Editing a minibinder against a Mesorhizobium DUF4376 protein

The starting design is a 94-residue minibinder that finds no well-defined position on its target, a DUF4376 domain-containing protein from Mesorhizobium. All structures and effects on binding here are computed, not measured.

Target sequence: MEVYHFDINTKLLTAVADAHPNPMREGEFLIPAFATEIAPPSLAPNEAAKWETDQWAIVPIVVDPGTGDLELVNLTQYAADVRWRLETGGTGIVFENISIPLATDRDSQVKAFAARYQADQDPQFTINWKCADGNWRALNAATIQAASNAILQHVKRCFDAEQIVVQKIENGEITTAPQVDAAFAVM

Starting binder: RKPGDRIEVFRGKGYVALALVDEDGNFIQNYEIIPAEELREAVSSFSDKDMDFVILGDVAYVRIKDILYIIRLDEDGNLVLEDEIDVRNESFFR

The two are predicted to dock like this:
């Protein structure tokens, strides 16, 4: 059984492979976390396949969002892409006079929650954290809690902004990709 | 548990599968998260809004919609459910 891998960050098709059989269930297969059994559509040379929730979408490899031509750009999808870029683009805190740059990619978000879970249960919990600048920092429970809260607030602001932008797209207030960019920028 | 062993996460038909895999790719142990019926369609569709996971050392954190499953590789080398948490109010999992 073939599976079609996609990148965790871009969701773009990256590879085709065979699924591993499930040793616990005869005749069933195991699908890797960032793969699907749904085959992508046929693609032109300037097109890529992007995994969107439950299906492949065809996206252009090169897009000029400044043209203002709505037929070339799905504005709601464009807004989701801008939100994803901001969401995963990092944030930072100052905690007890220490500046801590924080990665906010999806793996880092879940790691922050996981570390928070441990820190909440054990005040002596510590972890060596790979920060957004590439440096490893030993964080104690209180610092882990502060860092996790900062990441939470950053993610929340990104999704709150997307919701507002999508409402403006739906009511016709925003009709171009540059208008989407401008709307995210004032938040 | 050997130093080269790792936990890997997979999707199945209405369930999430974990495998303990050695350095050579051999499946040493399997564990299945079988969620409540209403959550099983989310596993099959795999969406970053509906599912996420991370492996932190010997612990796997697997979210299916509003439920976070925490699976630990214990001292005896067995994958066991440590906790099952409602995370509806956590922004990380929206």
């Amino acid at each position: 059984m073939e599976v079609y891998h996609f990148d965790i960050n871009t969701k773009l098709l990256t590879a085709v492979a065979d699924a591993h059989p499930n040793p616990m269930r005869e005749g069933e297969f195991l699908i890797p976390a960032f793969a699907t059994e749904i085959a992508p559509p046929s693609l032109a040379p300037n097109e890529a396949a992007k995994w969107e929730t439950d299906q492949w979408a065809i996206v252009p490899i090169v897009v000029d969002p400044g043209t203002g031509d709505l037929e070339l750009v799905n504005l709601t999808q464009y807004a989701a892409d801008v939100r994803w870029r901001l969401e995963t683009g990092g944030t930072g805190i100052v905690f007890e006079n220490i500046s801590i740059p924080l990665a906010t990619d999806r793996d880092s978000q879940v790691k922050a929650f996981a570390a928070r879970y441990q820190a909440d249960q054990d005040p002596q919990f510590t972890i060596n954290w790979k920060c957004a600048d590439g440096n490893w920092r030993a964080l104690n429970a209180a610092t882990i809690q502060a860092a996790s809260n900062a990441i939470l607030q950053h993610v929340k602001r990104c999704f709150d902004a997307e919701q507002i932008v999508v409402q403006k797209i739906e009511n016709g207030e925003i009709t171009t990709a540059p208008q989407v960019d401008a709307a995210f920028a004032v938040m | 548990r050997k130093p080269g062993d790792r936990i890997e996460v997979f999707r199945g038909k209405g369930y999430v599968a974990l495998a303990l895999v050695d350095e050579d790719g051999n499946f040493i142990q399997n564990y299945e998260i079988i969620p409540a019926e209403e959550l099983r369609e989310a596993v099959s569709s795999f969406s970053d809004k509906d599912m996420d996971f991370v492996i932190l050392g010997d612990v796997a954190y697997v979210r299916i919609k509003d439920i976070l499953y925490i699976i630990r590789l214990d001292e005896d080398g067995n994958l066991v459910l440590e906790d099952e948490i409602d995370v509806r109010n956590e922004s990380f999992f929206r």

Each variant is made from the best design so far and compared with it. Edits always refer to binder residues.

Problem: What does N30F+I34E+S91W, in strand 3 and two loops, do to the starting design?

Solution: It is predicted to be neutral and is not kept. Binder F30 rests against target P23, M24 and L30, binder E34 forms a salt bridge with target R25, and binder W91 meets target L152 and K156. Plausible contacts alone do not guarantee a gain.

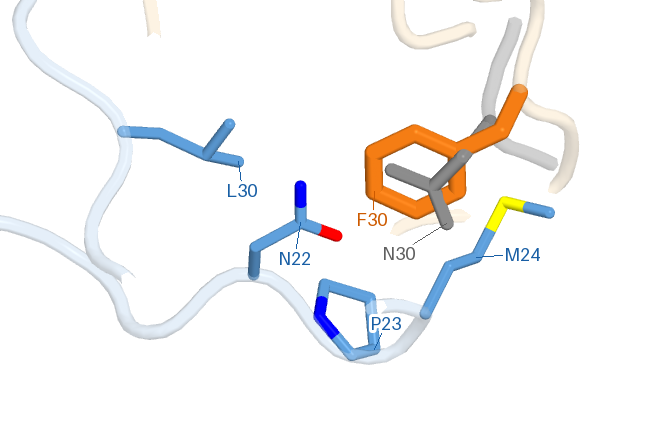
N30F near target N22, P23, M24 and L30, with the old side chain gray, the new one orange and target residues blue. Only one of the repeated predictions is pictured each time, with dashes for its possible hydrogen bonds; the discussion ignores those that don't recur across predictions.

Problem: How does E32L+I34V+E82L, also in strand 3 and two loops, fare?

Solution: Predicted affinity is essentially unchanged, so the start stays. Two acidic side chains become hydrophobic and an isoleucine shrinks, but the binder still has no settled placement.

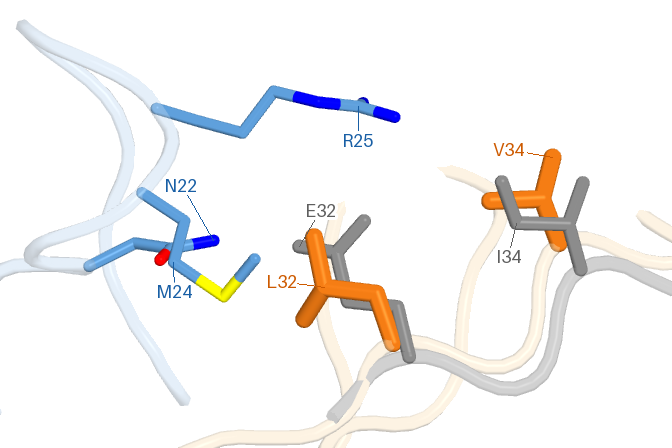
E32L and I34V with target N22, M24 and R25.

Problem: What follows from R11H+S47D+V87L, in strand 1, a loop and helix 2?

Solution: This variant is predicted to be neutral and is set aside. The binder becomes more negative, but its position remains too uncertain to assign contacts.

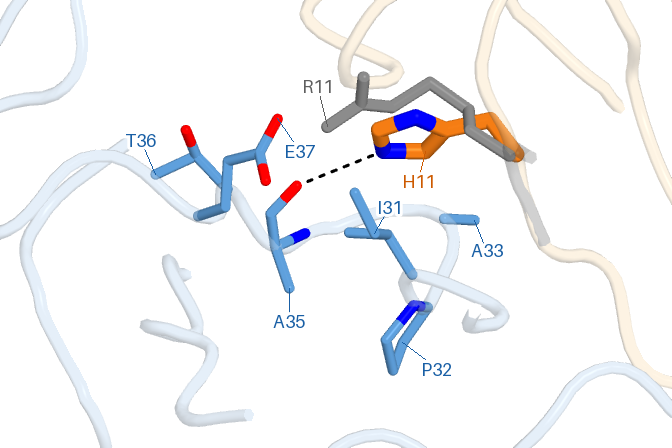
R11H beside target I31, P32, A33 and A35.

Problem: What is the effect of F27L+F53A, in a loop and strand 4?

Solution: Predicted affinity falls, and the pair is dropped. Two aromatic rings are lost, but neither design docks reliably, so contacts cannot explain the decline.

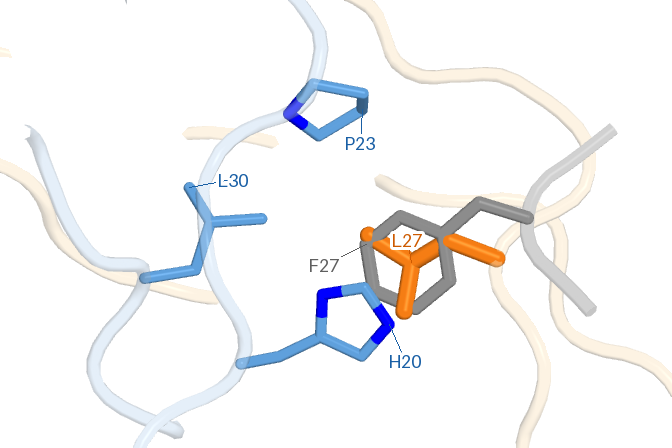
F27L with target H20, P23 and L30.

Problem: How does the design respond to R11W+N30L, in strands 1 and 3?

Solution: The modelled interface improves greatly, making this the best design so far. The binder now has a defined position. Its W11 lies against target I31 and A33, pairs backbone to backbone with I31, and hydrogen bonds to the backbone of target P32 and A35. Binder L30 nestles against target P23, M24 and L30.

Replacing polar side chains with hydrophobic ones probably suits this largely nonpolar stretch of target loop. Binder F30 reached the same patch earlier without a gain, which hints that W11 matters, but neither edit is tested alone.

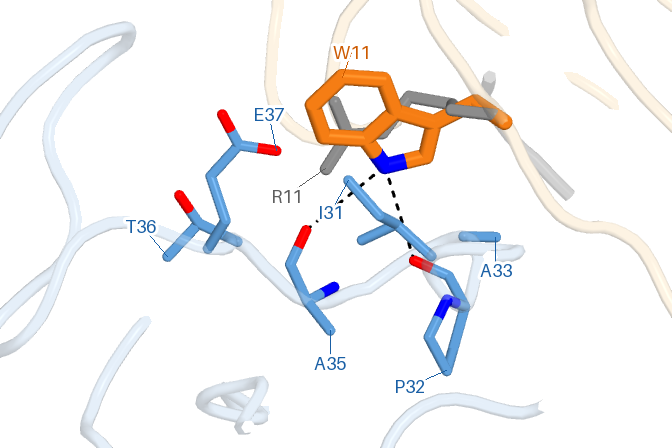
R11W beside target I31, P32, A33 and A35.

Problem: What happens with Y15L+I70R+V87I, in strand 2, strand 6 and helix 2?

Solution: It is predicted to be deleterious and is discarded. Binder Y15 hydrogen bonds to target N22 and E28 and leans on R25; leucine, lacking a hydroxyl, keeps only the R25 contact. Binder positions 70 and 87 let go of target Y117 and F113, respectively, and binder F92 leaves target A112. Any of these losses could outweigh a new contact between binder A17 and target L30.

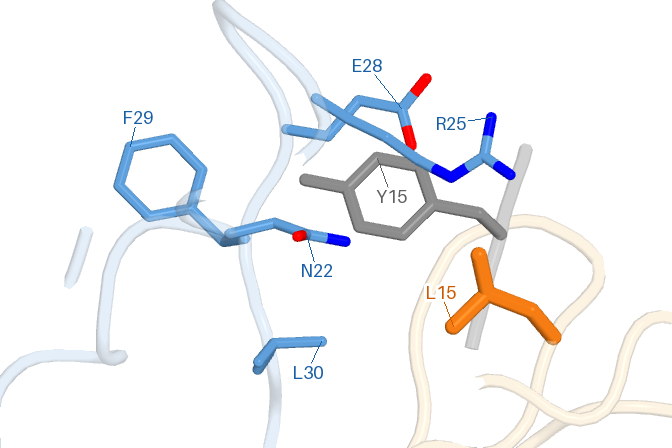
Y15L with target N22, R25 and E28.

Problem: What does A36P+F53M, in a loop and strand 4, do?

Solution: Predicted affinity falls sharply, and the variant is rejected. Beforehand, binder F53 sits against target A33 and F34, while binder A36 makes no lasting contact. Afterwards the binder has no reliable placement, so the structure cannot show which edit is responsible.

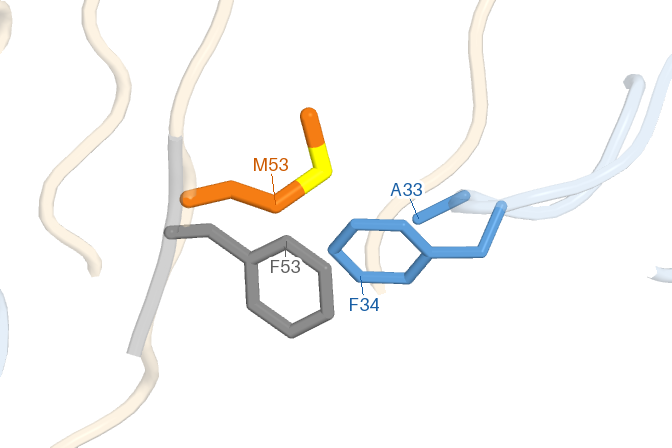
F53M next to target A33 and F34.

Problem: How does A36P+S47G+I71V, in two loops and strand 6, compare?

Solution: It is predicted to be beneficial, and all three edits are carried forward. Binder S47 touches target F6 and K11 and hydrogen bonds to W51; G47 trades these for a backbone hydrogen bond to target K11. Glycine's flexibility may help the loop fit. Binder positions 36 and 71 stay off the target, though indirect effects are possible. Evidently P36 can be tolerated.

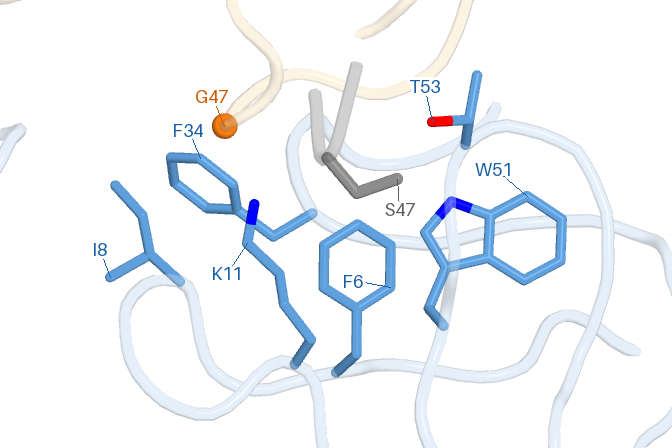
S47G with target F6, K11 and W51.

Problem: What comes of W11R+F27R+S45K, in strand 1 and two loops?

Solution: The modelled interface deteriorates severely, and the edits are dropped. The binder no longer docks in a defined way. Gone are the contacts of binder W11 around target I31, of binder F27 with target H20 and L30, and of binder S45 with target F6 and W51. Long, positive side chains probably suit these largely nonpolar surroundings poorly, though their separate effects are unknown.

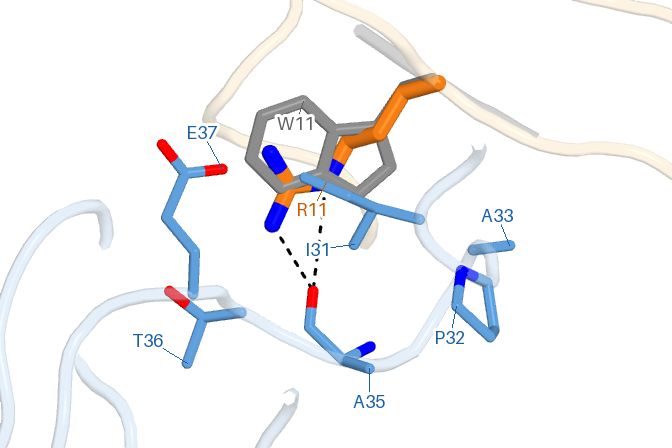
W11R beside target I31, P32, A33 and A35.

Problem: Where does Q29D+I34L, in strand 3 and a loop, leave the design?

Solution: It is predicted to be neutral and is not adopted. Binder position 29 makes no persistent contact either way, and both side chains at 34 only graze target R25.

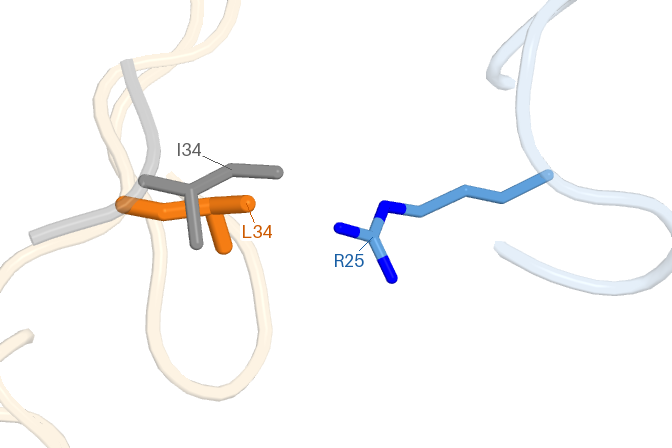
I34L near target R25.

Problem: What is the result of E32R+D52E, in strands 3 and 4?

Solution: The pair is expected to reduce affinity greatly and is discarded. Binder E32 forms a salt bridge with target R25, hydrogen bonds to N22 and lies against M24 and R25. Arginine instead puts positive charge beside positive charge, a likely cause of the decline, and binder Y15 also loses target R25. Binder position 52 moves from target V110 to a salt bridge with R106, which binder F92 also reaches through a backbone hydrogen bond. These gains do not compensate.

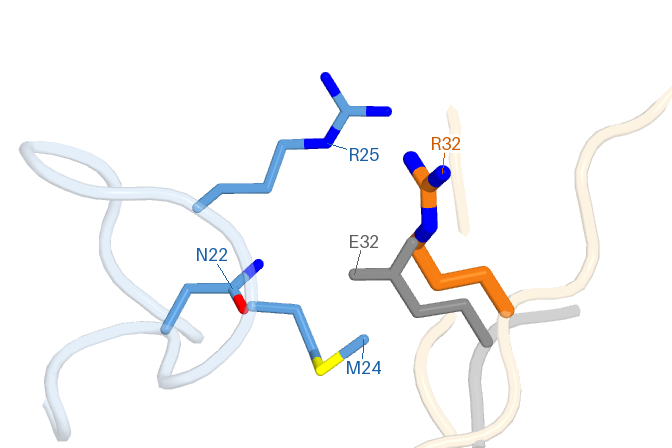
E32R with target N22, M24 and R25.

Problem: How does F53M+L68P+I85E, in strand 4, strand 6 and helix 2, turn out?

Solution: Predicted affinity rises, and this becomes the best design so far. Binder M53 keeps target F34 but gives up A33. Binder positions 68 and 85 release target F113 and Y117, and binder D52, V54 and L56 part from target V110, K111 and A114.

Lost contacts do not readily explain a gain, but they suggest this second target surface is dispensable. F53M and A36P, which fared badly as a pair, now coexist, so their effect appears to depend on the surrounding sequence.

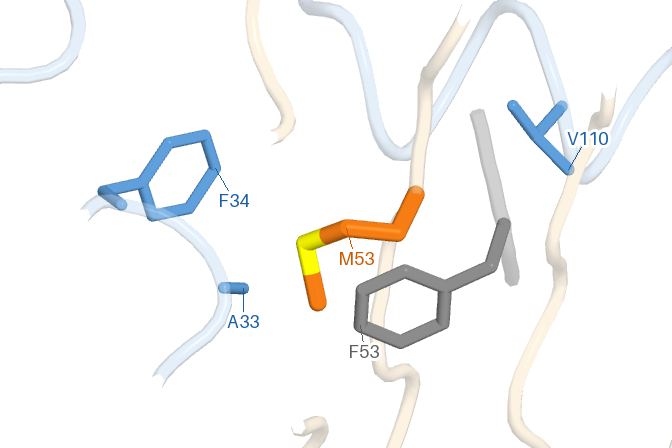
F53M with target A33, F34 and V110.

Problem: What does S45K+L56I, in a loop and strand 4, bring?

Solution: The modelled interface deteriorates markedly, so neither edit is kept. Binder S45 fits against target F6 and now hydrogen bonds to the backbone of A35, whereas lysine merely brushes target W51, T53 and D54. The binder shifts, its W11 loses the bond to target A35, and its F46 loses backbone pairing with target A33. Binder position 56 stays off the target, so a poor fit of lysine is the likelier cause.

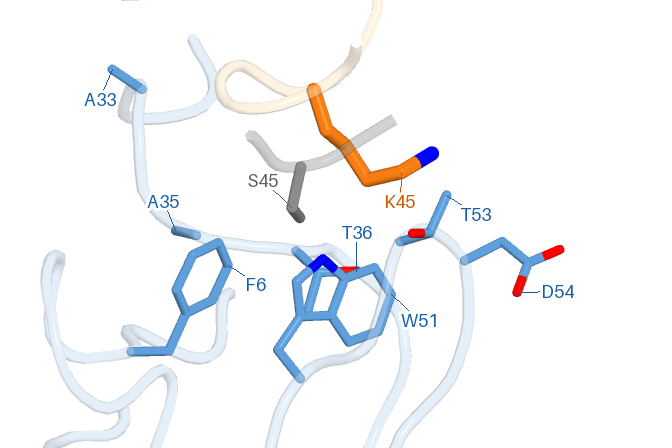
S45K with target F6, A35, W51, T53 and D54.

Problem: What is the outcome of D5E+I34L, both in loops?

Solution: Predicted affinity holds about level, and the best design so far stands. Binder position 5 has no regular partner with either acid, and 34 again only skims target R25. Conservative edits at the margins seem to matter little.

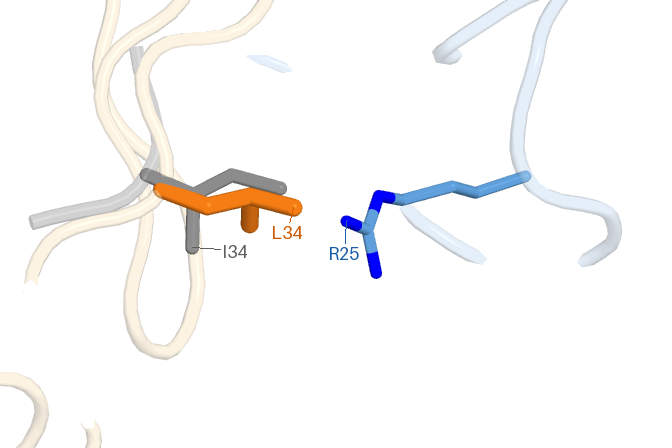
I34L alongside target R25.

Problem: How does E32D+I70L, in strands 3 and 6, affect the design?

Solution: It is predicted to be strongly deleterious and is rejected. The shorter binder D32 keeps the salt bridge to target R25 but loses the N22 hydrogen bond and the packing against M24 and R25, suggesting that reach matters as well as charge. The binder shifts, and its S45 loses the bond to target A35. Binder L70, V87 and F93 gain contacts among target A114, A115, Y117 and Q118, which may instead be drawing it out of position.

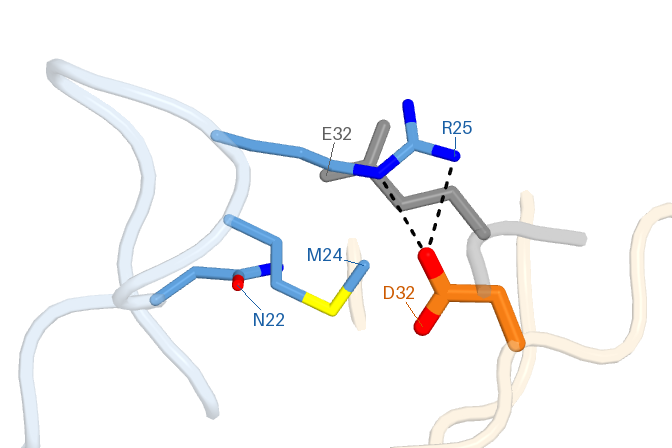
E32D with target N22, M24 and R25.

Problem: What happens under Y15R+L30Y+F92Y, in strand 2, strand 3 and a loop?

Solution: Predicted affinity drops steeply, and the variant is set aside. Binder R15 loses tyrosine's hydrogen bonds to target N22 and E28 and brings a like charge against R25. Binder Y30 keeps leucine's partners, and position 92 stays clear of the target. As the binder shifts, its E32 loses the bond to target N22, and its S45 switches from target A35 to W51. Position 15 is the main suspect, since the leucine variant also lost those bonds and declined.

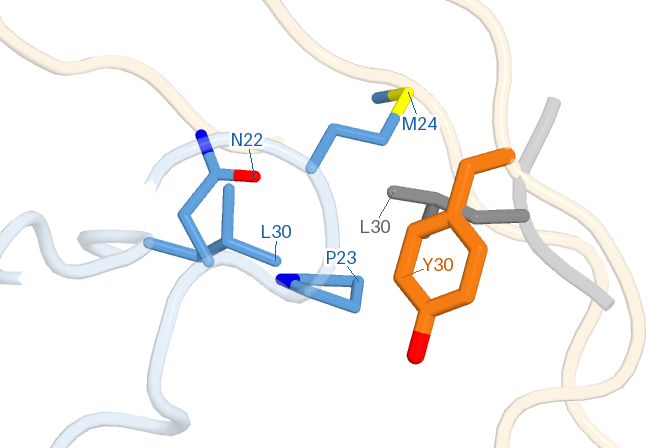
L30Y with target N22, P23, M24 and L30.

Problem: What does V9M+F27W+R94Y, in strand 1 and two loops, do?

Solution: It is expected to reduce affinity substantially and is not kept. Binder M9 retains backbone pairing with target A33 but loses valine's packing there. Binder W27 still meets target H20 and L30, and position 94 stays off the target. The binder shifts, bringing its Y15 against target L30. Extra bulk may disturb the fit, but these modest contact changes do not fully explain the loss.

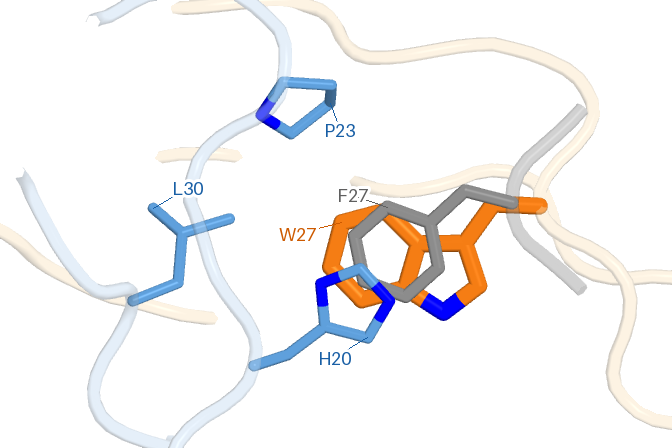
F27W with target H20, P23 and L30.

The best design overall carries R11W+N30L+A36P+S47G+I71V+F53M+L68P+I85E. It has a confidently modelled interface and far higher predicted affinity than the start.

Final binder: RKPGDRIEVFWGKGYVALALVDEDGNFIQLYEIIPPEELREAVSSFGDKDMDMVILGDVAYVRIKDIPYIVRLDEDGNLVLEDEEDVRNESFFR

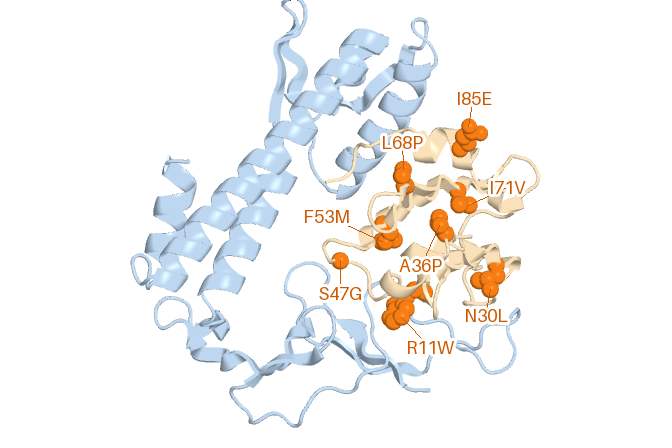
The whole final complex, with the target pale blue, the binder pale orange and side chains that differ from the start as orange spheres.

The predictions favor a binder that grips the target loop from H20 to A35, although grouped edits leave individual preferences as inferences. Binder V9, W11 and F46 pair with the backbone of target I31 and A33. Hydrophobic side chains cover the surrounding surface: binder V9, F10, W11, F46 and M53 along target L30 to F34, and binder F27 and L30 around target H20, P23, M24 and L30.

At the polar edge, the predictions favor tyrosine at binder 15, bonding to target N22 and E28, and glutamate at 32, long enough to reach both N22 and R25. Small residues suit binder 45 and 47, near target F6, A35 and K11. They argue against positive charge at binder 15 or 32, lysine at 45, and probably arginine at 11 or 27 and extra bulk at 9 or 27. Added contacts around target R106 to Q118 bring no evident predicted benefit.